The target is a type II toxin-antitoxin system HicA family toxin from Cyanophyceae.

Target sequence: MAIELNSNQQKIYDAIWDEPITRKLKFSKVDGLLSSICENRISRKGSPNVAFAHHGESWGMHRPHPDKGLKTPYIQQIRLFLIDSGLKEEIEADD

Starting minibinder: MEEIYKFLREFSNELARAFEKGDASEMYRIEERFKERYPDLMKNPELAKKLEKFVKFLIDFMNQ

In silico complex, binder last:
């Protein structure tokens, strides 16, 4: 199943794959992107824990306060999630 | 493949509700119910492991 990203989503997606890995991509940007394309955003009131699920794969972290640039290991984890869930393939597929 | 994706989506929806309540026991019960409801899908051991891994991730994550 193919996924089409709008211009803003595409910029966020592209930033996830920057080389060298960017330190300027904030959690709120990734949250917005993944919220729009994943099957589920999983959270609980009163907790900073946010997870995303797609095709039985999952990734999550504590939502930072204040919003901060994501550390390199988190971006690496997001990349693996996009690959393992099939989202990367769905986004990059020709329709 | 559509059947598997529909199954995983429904499973994810149930887990999300249990996570919202902080109910780890319910997550284990959801895993058991989905395995029992879909015995033909559970012939695939990779799918069964995927369910187990997903539940473990959420329970560990909830306790952080």
């Amino acid at each position: 199943m193919a996924i089409e990203l709008n211009s803003n989503q595409q910029k966020i997606y592209d930033a996830i794959w920057d080389e060298p890995i960017t330190r300027k991509l904030k959690f709120s940007k990734v949250d917005g992107l993944l919220s729009s394309i994943c099957e589920n955003r999983i959270s609980r009131k009163g907790s900073p824990n946010v997870a995303f699920a797609h095709h039985g794969e999952s990734w999550g972290m504590h939502r930072p306060h204040p919003d901060k640039g994501l550390k390199t290991p988190y971006i690496q984890q997001i990349r693996l999630f996009l690959i393992d869930s099939g989202l990367k393939e769905e986004i990059e597929a020709d329709d | 493949m559509e059947e598997i994706y529909k199954f995983l989506r429904e499973f994810s929806n149930e887990l999300a509700r249990a996570f919202e309540k902080g109910d780890a026991s319910e997550m284990y019960r959801i895993e058991e119910r989905f395995k029992e409801r879909y015995p033909d899908l559970m012939k695939n051991p990779e799918l069964a492991k995927k369910l187990e891994k997903f539940v473990k991730f959420l329970i560990d994550f909830m306790n952080q």

All structures and binding effects described here are computer predictions, not laboratory measurements.

## Trial 1

How does the binder swap Phe19→Leu affect binding strength? Predicted strength drops sharply, so the starting sequence remains the working design.

Phe19, in helix 1, lies against the target's Ile42, Ser43 and Arg44, where a strand runs into a loop. Leucine misses Ser43, and other binder contacts around Ile42 rearrange, suggesting that the broad ring helps seat the binder.

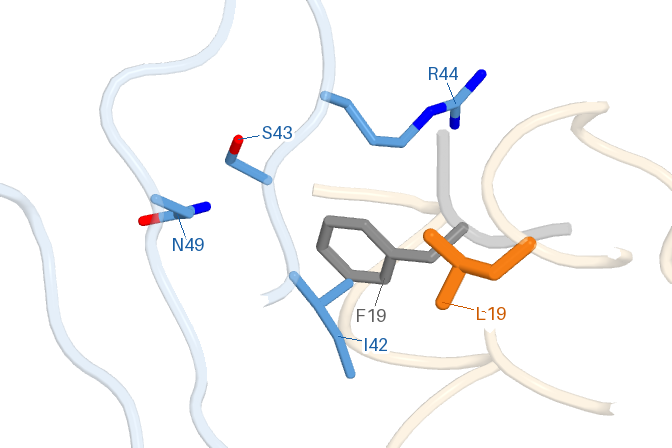
Phe19→Leu, with the old side chain gray, the new one orange, and target Ile42, Ser43 and Arg44 blue. Only one of the repeated predictions is pictured each time, with dashes for its possible hydrogen bonds; some don't hold up in repeat predictions, and the text doesn't count them.

## Trial 2

Does Tyr5→Thr give a stronger binder, a weaker one, or no change? A weaker one is predicted.

In helix 1, Tyr5 rests on the target's loop residue His55. Threonine only grazes that histidine and target Glu39, and is probably too short to replace the ring.

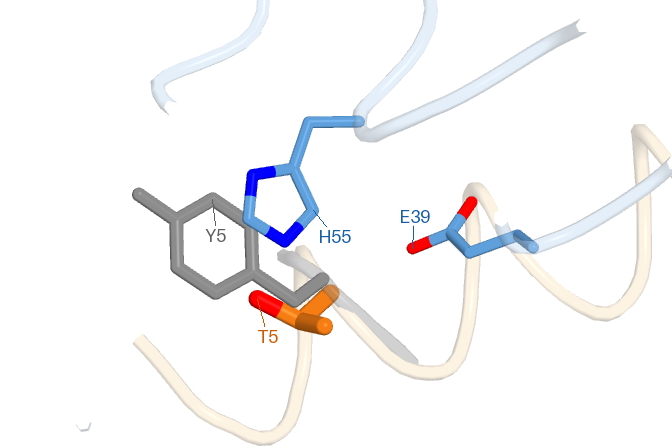
Tyr5→Thr beside target Glu39 and His55.

## Trial 3

Does Phe61→Asp compromise recognition of the target? Yes, predicted recognition suffers badly.

Phe61, in helix 4, covers target Asn49, Val50, Ala51, Gly60 and Met61 and makes a backbone hydrogen bond to Asn49. The aspartate variant cannot be placed reliably, so its contacts are unknown, but burying a charge on this largely nonpolar patch is likely costly.

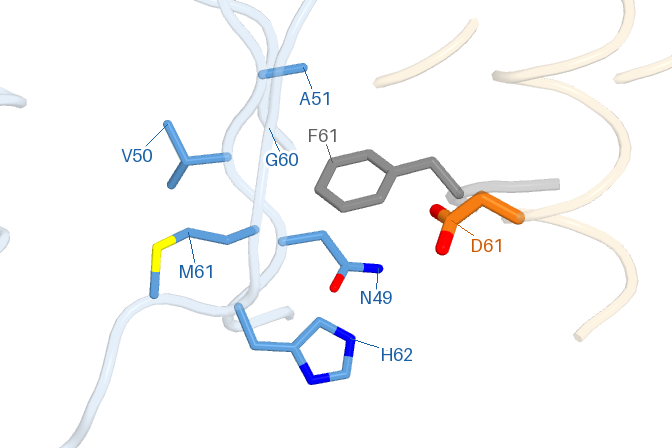
Phe61→Asp laid onto the working design's pose, near target Asn49, Ala51 and Met61.

## Trial 4

What does Phe57→Tyr do to binding strength? Computed strength stays about level, and the swap is not kept.

Phe57, in helix 4, contacts target Ala51, Ser58 and Trp59. Tyrosine gives up Ala51 but hydrogen-bonds to the backbone of target Gly60, so gain and loss may cancel.

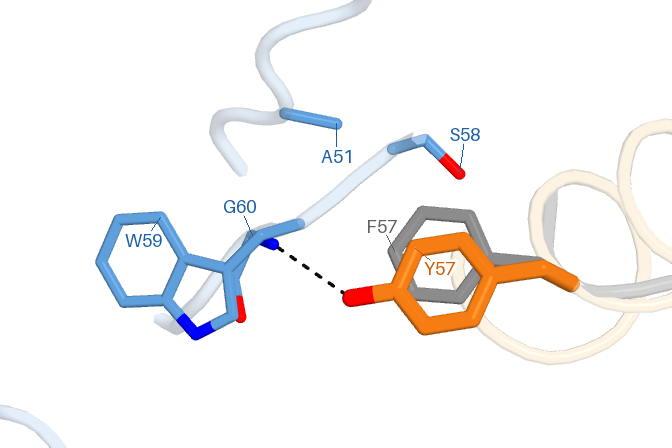
Phe57→Tyr with target Ala51, Ser58, Trp59 and Gly60.

## Trial 5

Is the binder stronger, weaker or unchanged with Met62→Trp? It is modelled as weaker.

Met62, near the end of helix 4, skims target Arg44 and Asn49. Tryptophan only brushes Arg44, while binder Phe54 loses contact with target Gly56. The added bulk apparently finds no useful surface.

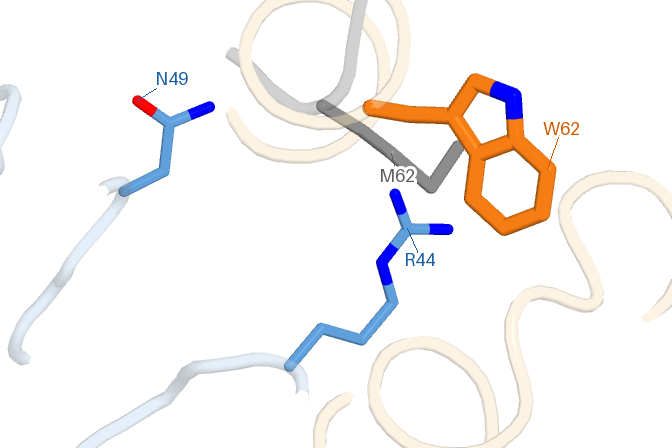
Met62→Trp near target Arg44 and Asn49.

## Trial 6

Does Leu8→Phe impair recognition? Yes, recognition is predicted to decline.

Both side chains reach from helix 1 to the target's His55 and Gly56. Elsewhere, binder Lys50 settles against target Glu57 and binder Phe54 leaves Gly56, hinting that the larger residue disturbs the fit around this loop.

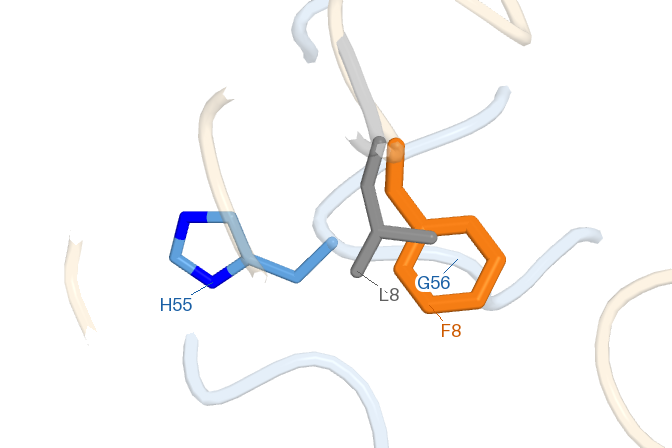
Leu8→Phe against target His55 and Gly56.

## Trial 7

What is the impact of Phe19→Gln on binding strength? A large decrease is predicted.

Glutamine retains target Ile42 but loses the ring's contacts with Ser43 and Arg44. Surrounding contacts shift much as they do with leucine, which supports a need for an aromatic face at binder position 19.

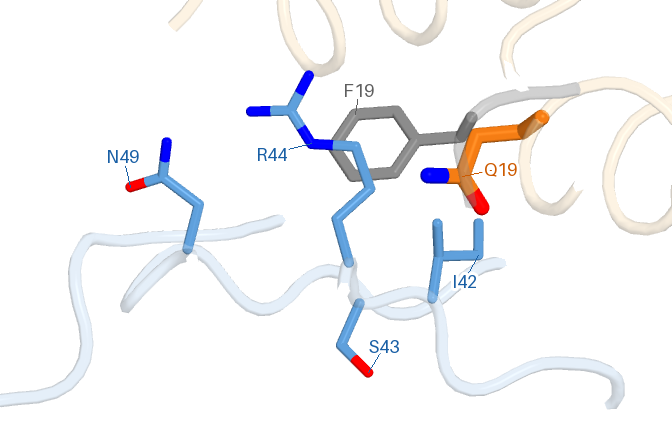
Phe19→Gln with target Ile42, Ser43 and Arg44.

## Trial 8

Where does Leu8→Lys belong: stronger, weaker or no change? Much weaker, by prediction.

Leucine offers the target's His55 and Gly56 a compact, nonpolar surface. No dependable bound arrangement emerges for the lysine variant, though the cost of removing water from its charged tip is a plausible cause.

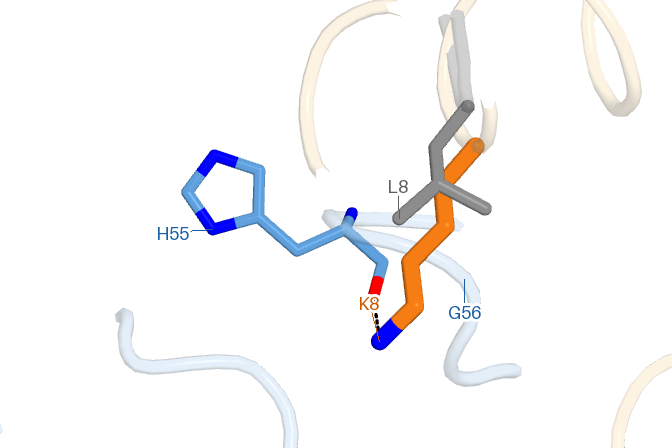
Leu8→Lys superimposed on the working design's pose, beside target His55 and Gly56.

## Trial 9

Is recognition compromised by Asn13→Trp? Yes, modelled recognition worsens.

Asn13, in helix 1, hydrogen-bonds to Asn40 on a target strand. Tryptophan loses that bond and only skirts target Glu39 and Asn40. A new backbone hydrogen bond between binder Ser12 and Asn40 apparently fails to compensate.

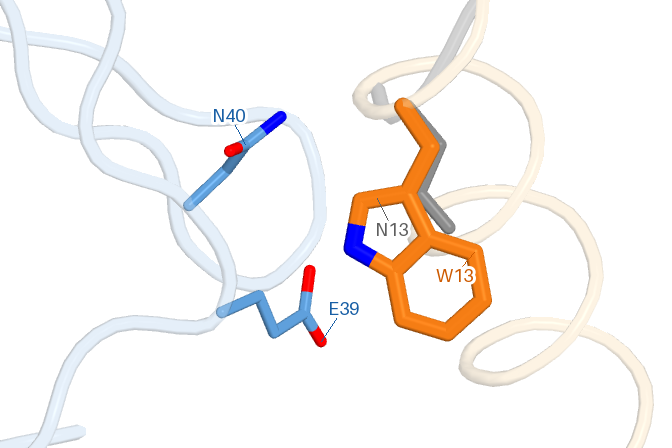
Asn13→Trp near target Glu39 and Asn40.

## Trial 10

How does binding strength respond to Lys50→Arg? It is expected to decrease.

Lys50, in helix 4, touches target Gly56 and forms a salt bridge with Glu57. Arginine keeps the bridge, leans on Glu57 instead of Gly56, and hydrogen-bonds to the backbone of target His55. These contacts do not explain the decline.

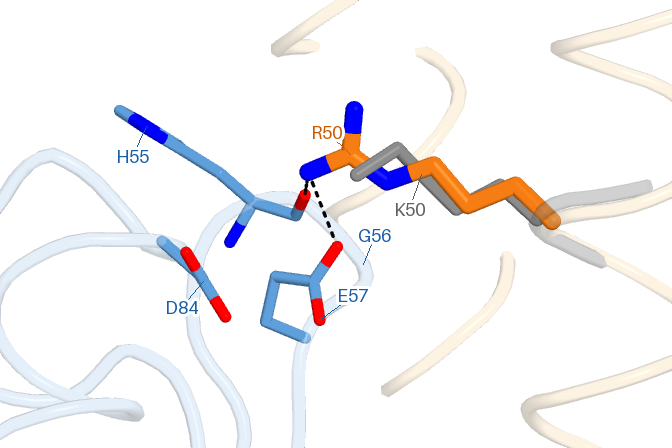
Lys50→Arg with target His55, Gly56 and Glu57.

## Trial 11

Does Phe61→His make the binder stronger, weaker or no different? The prediction is far weaker.

Histidine preserves the backbone hydrogen bond and packing at target Asn49 but loses Val50, Ala51, Gly60 and Met61. A smaller, more polar ring seems a poor cover for this hydrophobic patch.

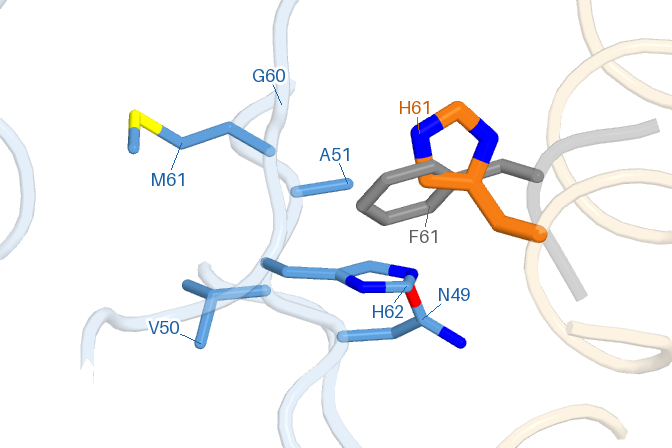
Phe61→His with target Asn49, Val50, Ala51, Gly60 and Met61.

## Trial 12

Does Phe54→Tyr harm recognition? Yes, the predicted harm is severe.

Phe54, in helix 4, sits over target Ala53, Gly56 and Ser58. Tyrosine trades Gly56 for target Ile42. Its hydroxyl may be hard to accommodate in a tight space, although the contacts alone do not account for so large a loss.

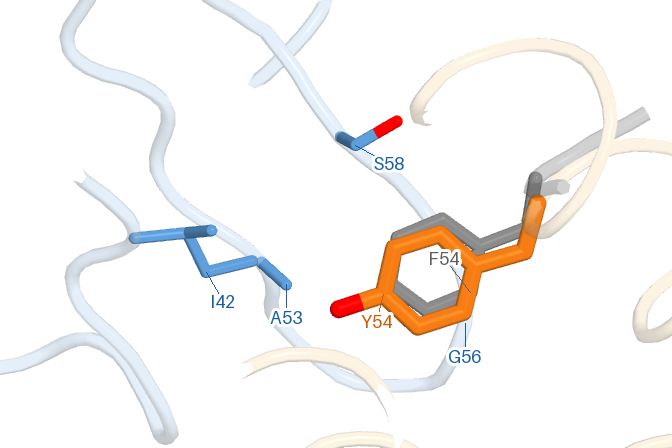
Phe54→Tyr among target Ile42, Ala53, Gly56 and Ser58.

## Trial 13

What effect does Phe54→Leu have on binding strength? Predicted strength increases, and Leu54 enters the working design.

Leucine keeps target Gly56 while giving up Ala53 and Ser58, so added contact cannot explain the gain. Taken with the tyrosine result, this suggests a crowded site where a smaller hydrophobic residue lets its neighbours sit better.

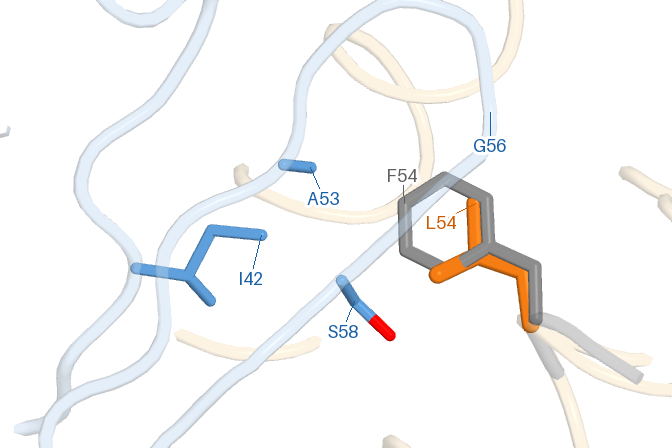
Phe54→Leu among target Ile42, Ala53, Gly56 and Ser58.

## Trial 14

Is the new working design stronger, weaker or unchanged with Phe61→Leu? Computed binding is essentially unchanged, and Phe61 stays.

Leucine loses target Val50 and Gly60 but holds Asn49, Ala51 and Met61, along with the backbone hydrogen bond. Set beside histidine and aspartate, it implies that hydrophobicity matters more here than a ring.

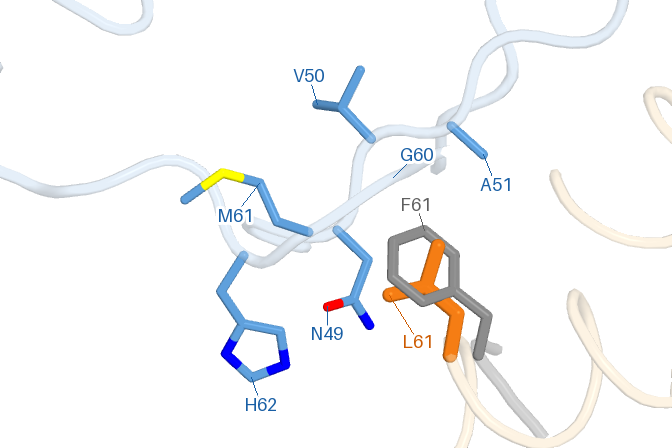
Phe61→Leu with target Asn49, Ala51 and Met61.

## Trial 15

Does Met62→His compromise recognition? Yes, predicted recognition is poorer.

Both residues make only glancing contact with target Arg44, so the contacts leave this result unexplained.

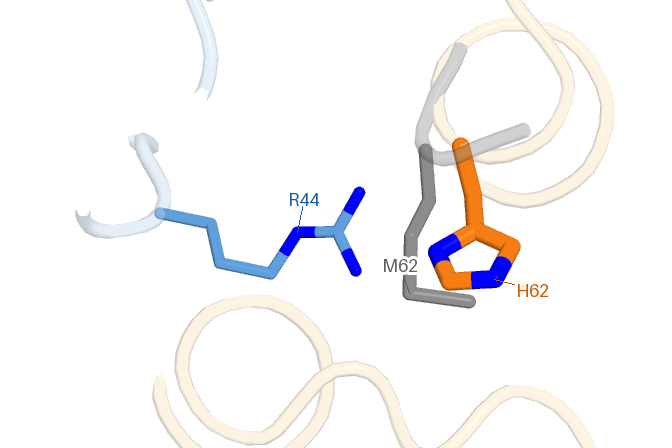
Met62→His beside target Arg44.

## Trial 16

How does Leu58→Val alter binding strength? Modelled strength falls steeply.

Leu58 extends from helix 4 onto target Ile42. The shorter valine hardly reaches it, and binder Ala16 loses its Ile42 contact too. The swap probably loosens a hydrophobic cluster, and valine's lower preference for helices may add to the cost.

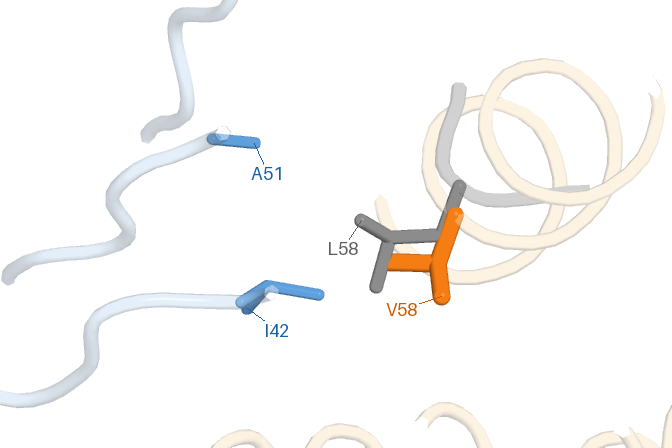
Leu58→Val near target Ile42 and Ala51.

## Trial 17

Does Phe19→Tyr yield a stronger binder, a weaker one, or no change? A stronger one is predicted, and Tyr19 joins Leu54 in the working design.

Like phenylalanine, tyrosine spans target Ile42, Ser43 and Arg44. Its hydroxyl may suit the polar loop, but no new hydrogen bond appears to explain the improvement.

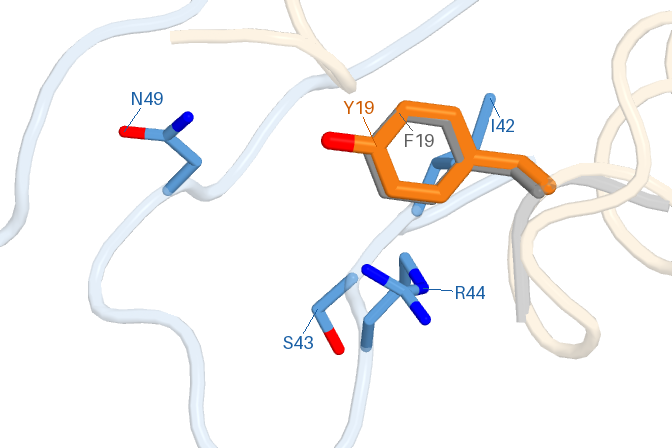
Phe19→Tyr against target Ile42, Ser43 and Arg44.

## Trial 18

With binder Tyr19 in place, does Met62→His impair recognition? Yes, computed recognition declines again.

Met62 now rests against target Arg44, whereas histidine makes only marginal contact. Flexible methionine may follow the arginine's hydrocarbon stem better than the rigid rings tried here.

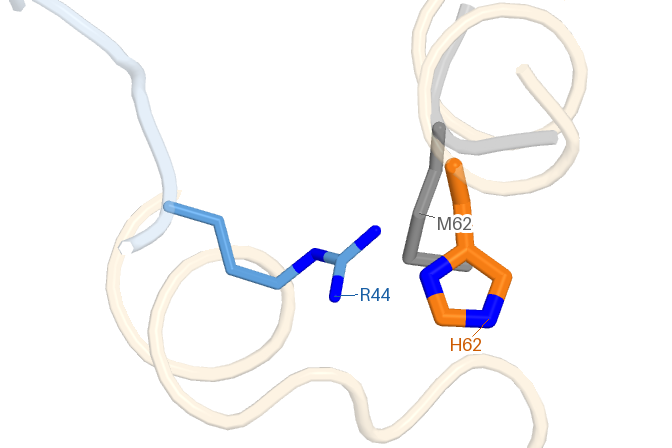
Met62→His in the Tyr19 binder, beside target Arg44.

## Trial 19

What happens to binding strength with Lys50→Tyr? It is predicted to drop greatly, and the swap is discarded.

Lys50 now hydrogen-bonds to the backbone of target His55 as well as pairing with Glu57. Tyrosine does neither, merely grazing Gly56 and Glu57. Binder Lys53 takes over the salt bridge, so a nearby positive charge alone seems insufficient.

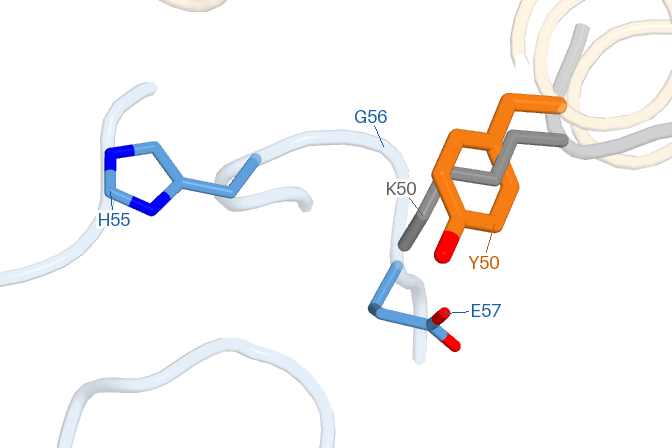
Lys50→Tyr with target His55, Gly56 and Glu57.

## The resulting design

The best design carries Phe54→Leu and Phe19→Tyr. It is predicted to bind far better than the starting minibinder, and its interface is modelled with confidence.

Final sequence: MEEIYKFLREFSNELARAYEKGDASEMYRIEERFKERYPDLMKNPELAKKLEKLVKFLIDFMNQ

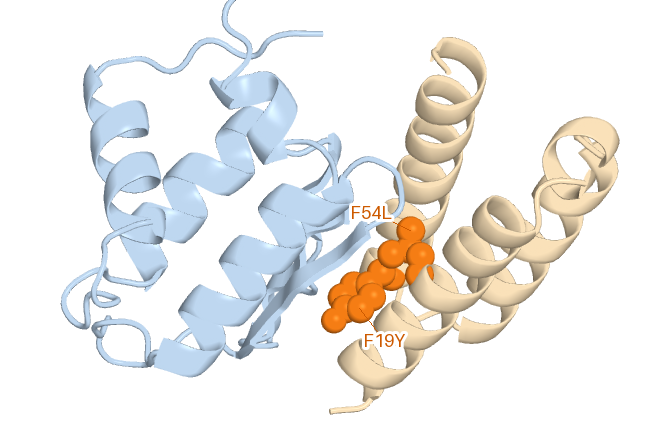
The final complex, with the target pale blue, the binder pale orange, and the swapped side chains Tyr19 and Leu54 as orange spheres.

## What this target wants

The predictions favor hydrophobic coverage of the target's strands by binder helices 1 and 4. Binder Ala16, Tyr19 and Leu58 gather around target Ile42. Position 19 does best with an aromatic ring, especially tyrosine, and position 58 needs leucine's reach over valine's. Position 61 accepts phenylalanine or leucine, and position 57 phenylalanine or tyrosine. At position 54, leucine beats both aromatics, even though it makes no substantial target contact in the final complex.

At the target's His55–Gly56 loop, the predictions favor binder Tyr5 and Leu8, with Lys50 pairing with neighbouring target Glu57. Binder Ser12 and Asn13 supply hydrogen bonds to target Asn40, and binder Met62 lies against target Arg44.

The binder changes predicted to cost most are aspartate or histidine at 61, lysine at 8, leucine or glutamine at 19, valine at 58, and tyrosine at 50 or 54. The predictions also argue against threonine at 5, arginine at 50, and the rings tried at 8, 13 and 62.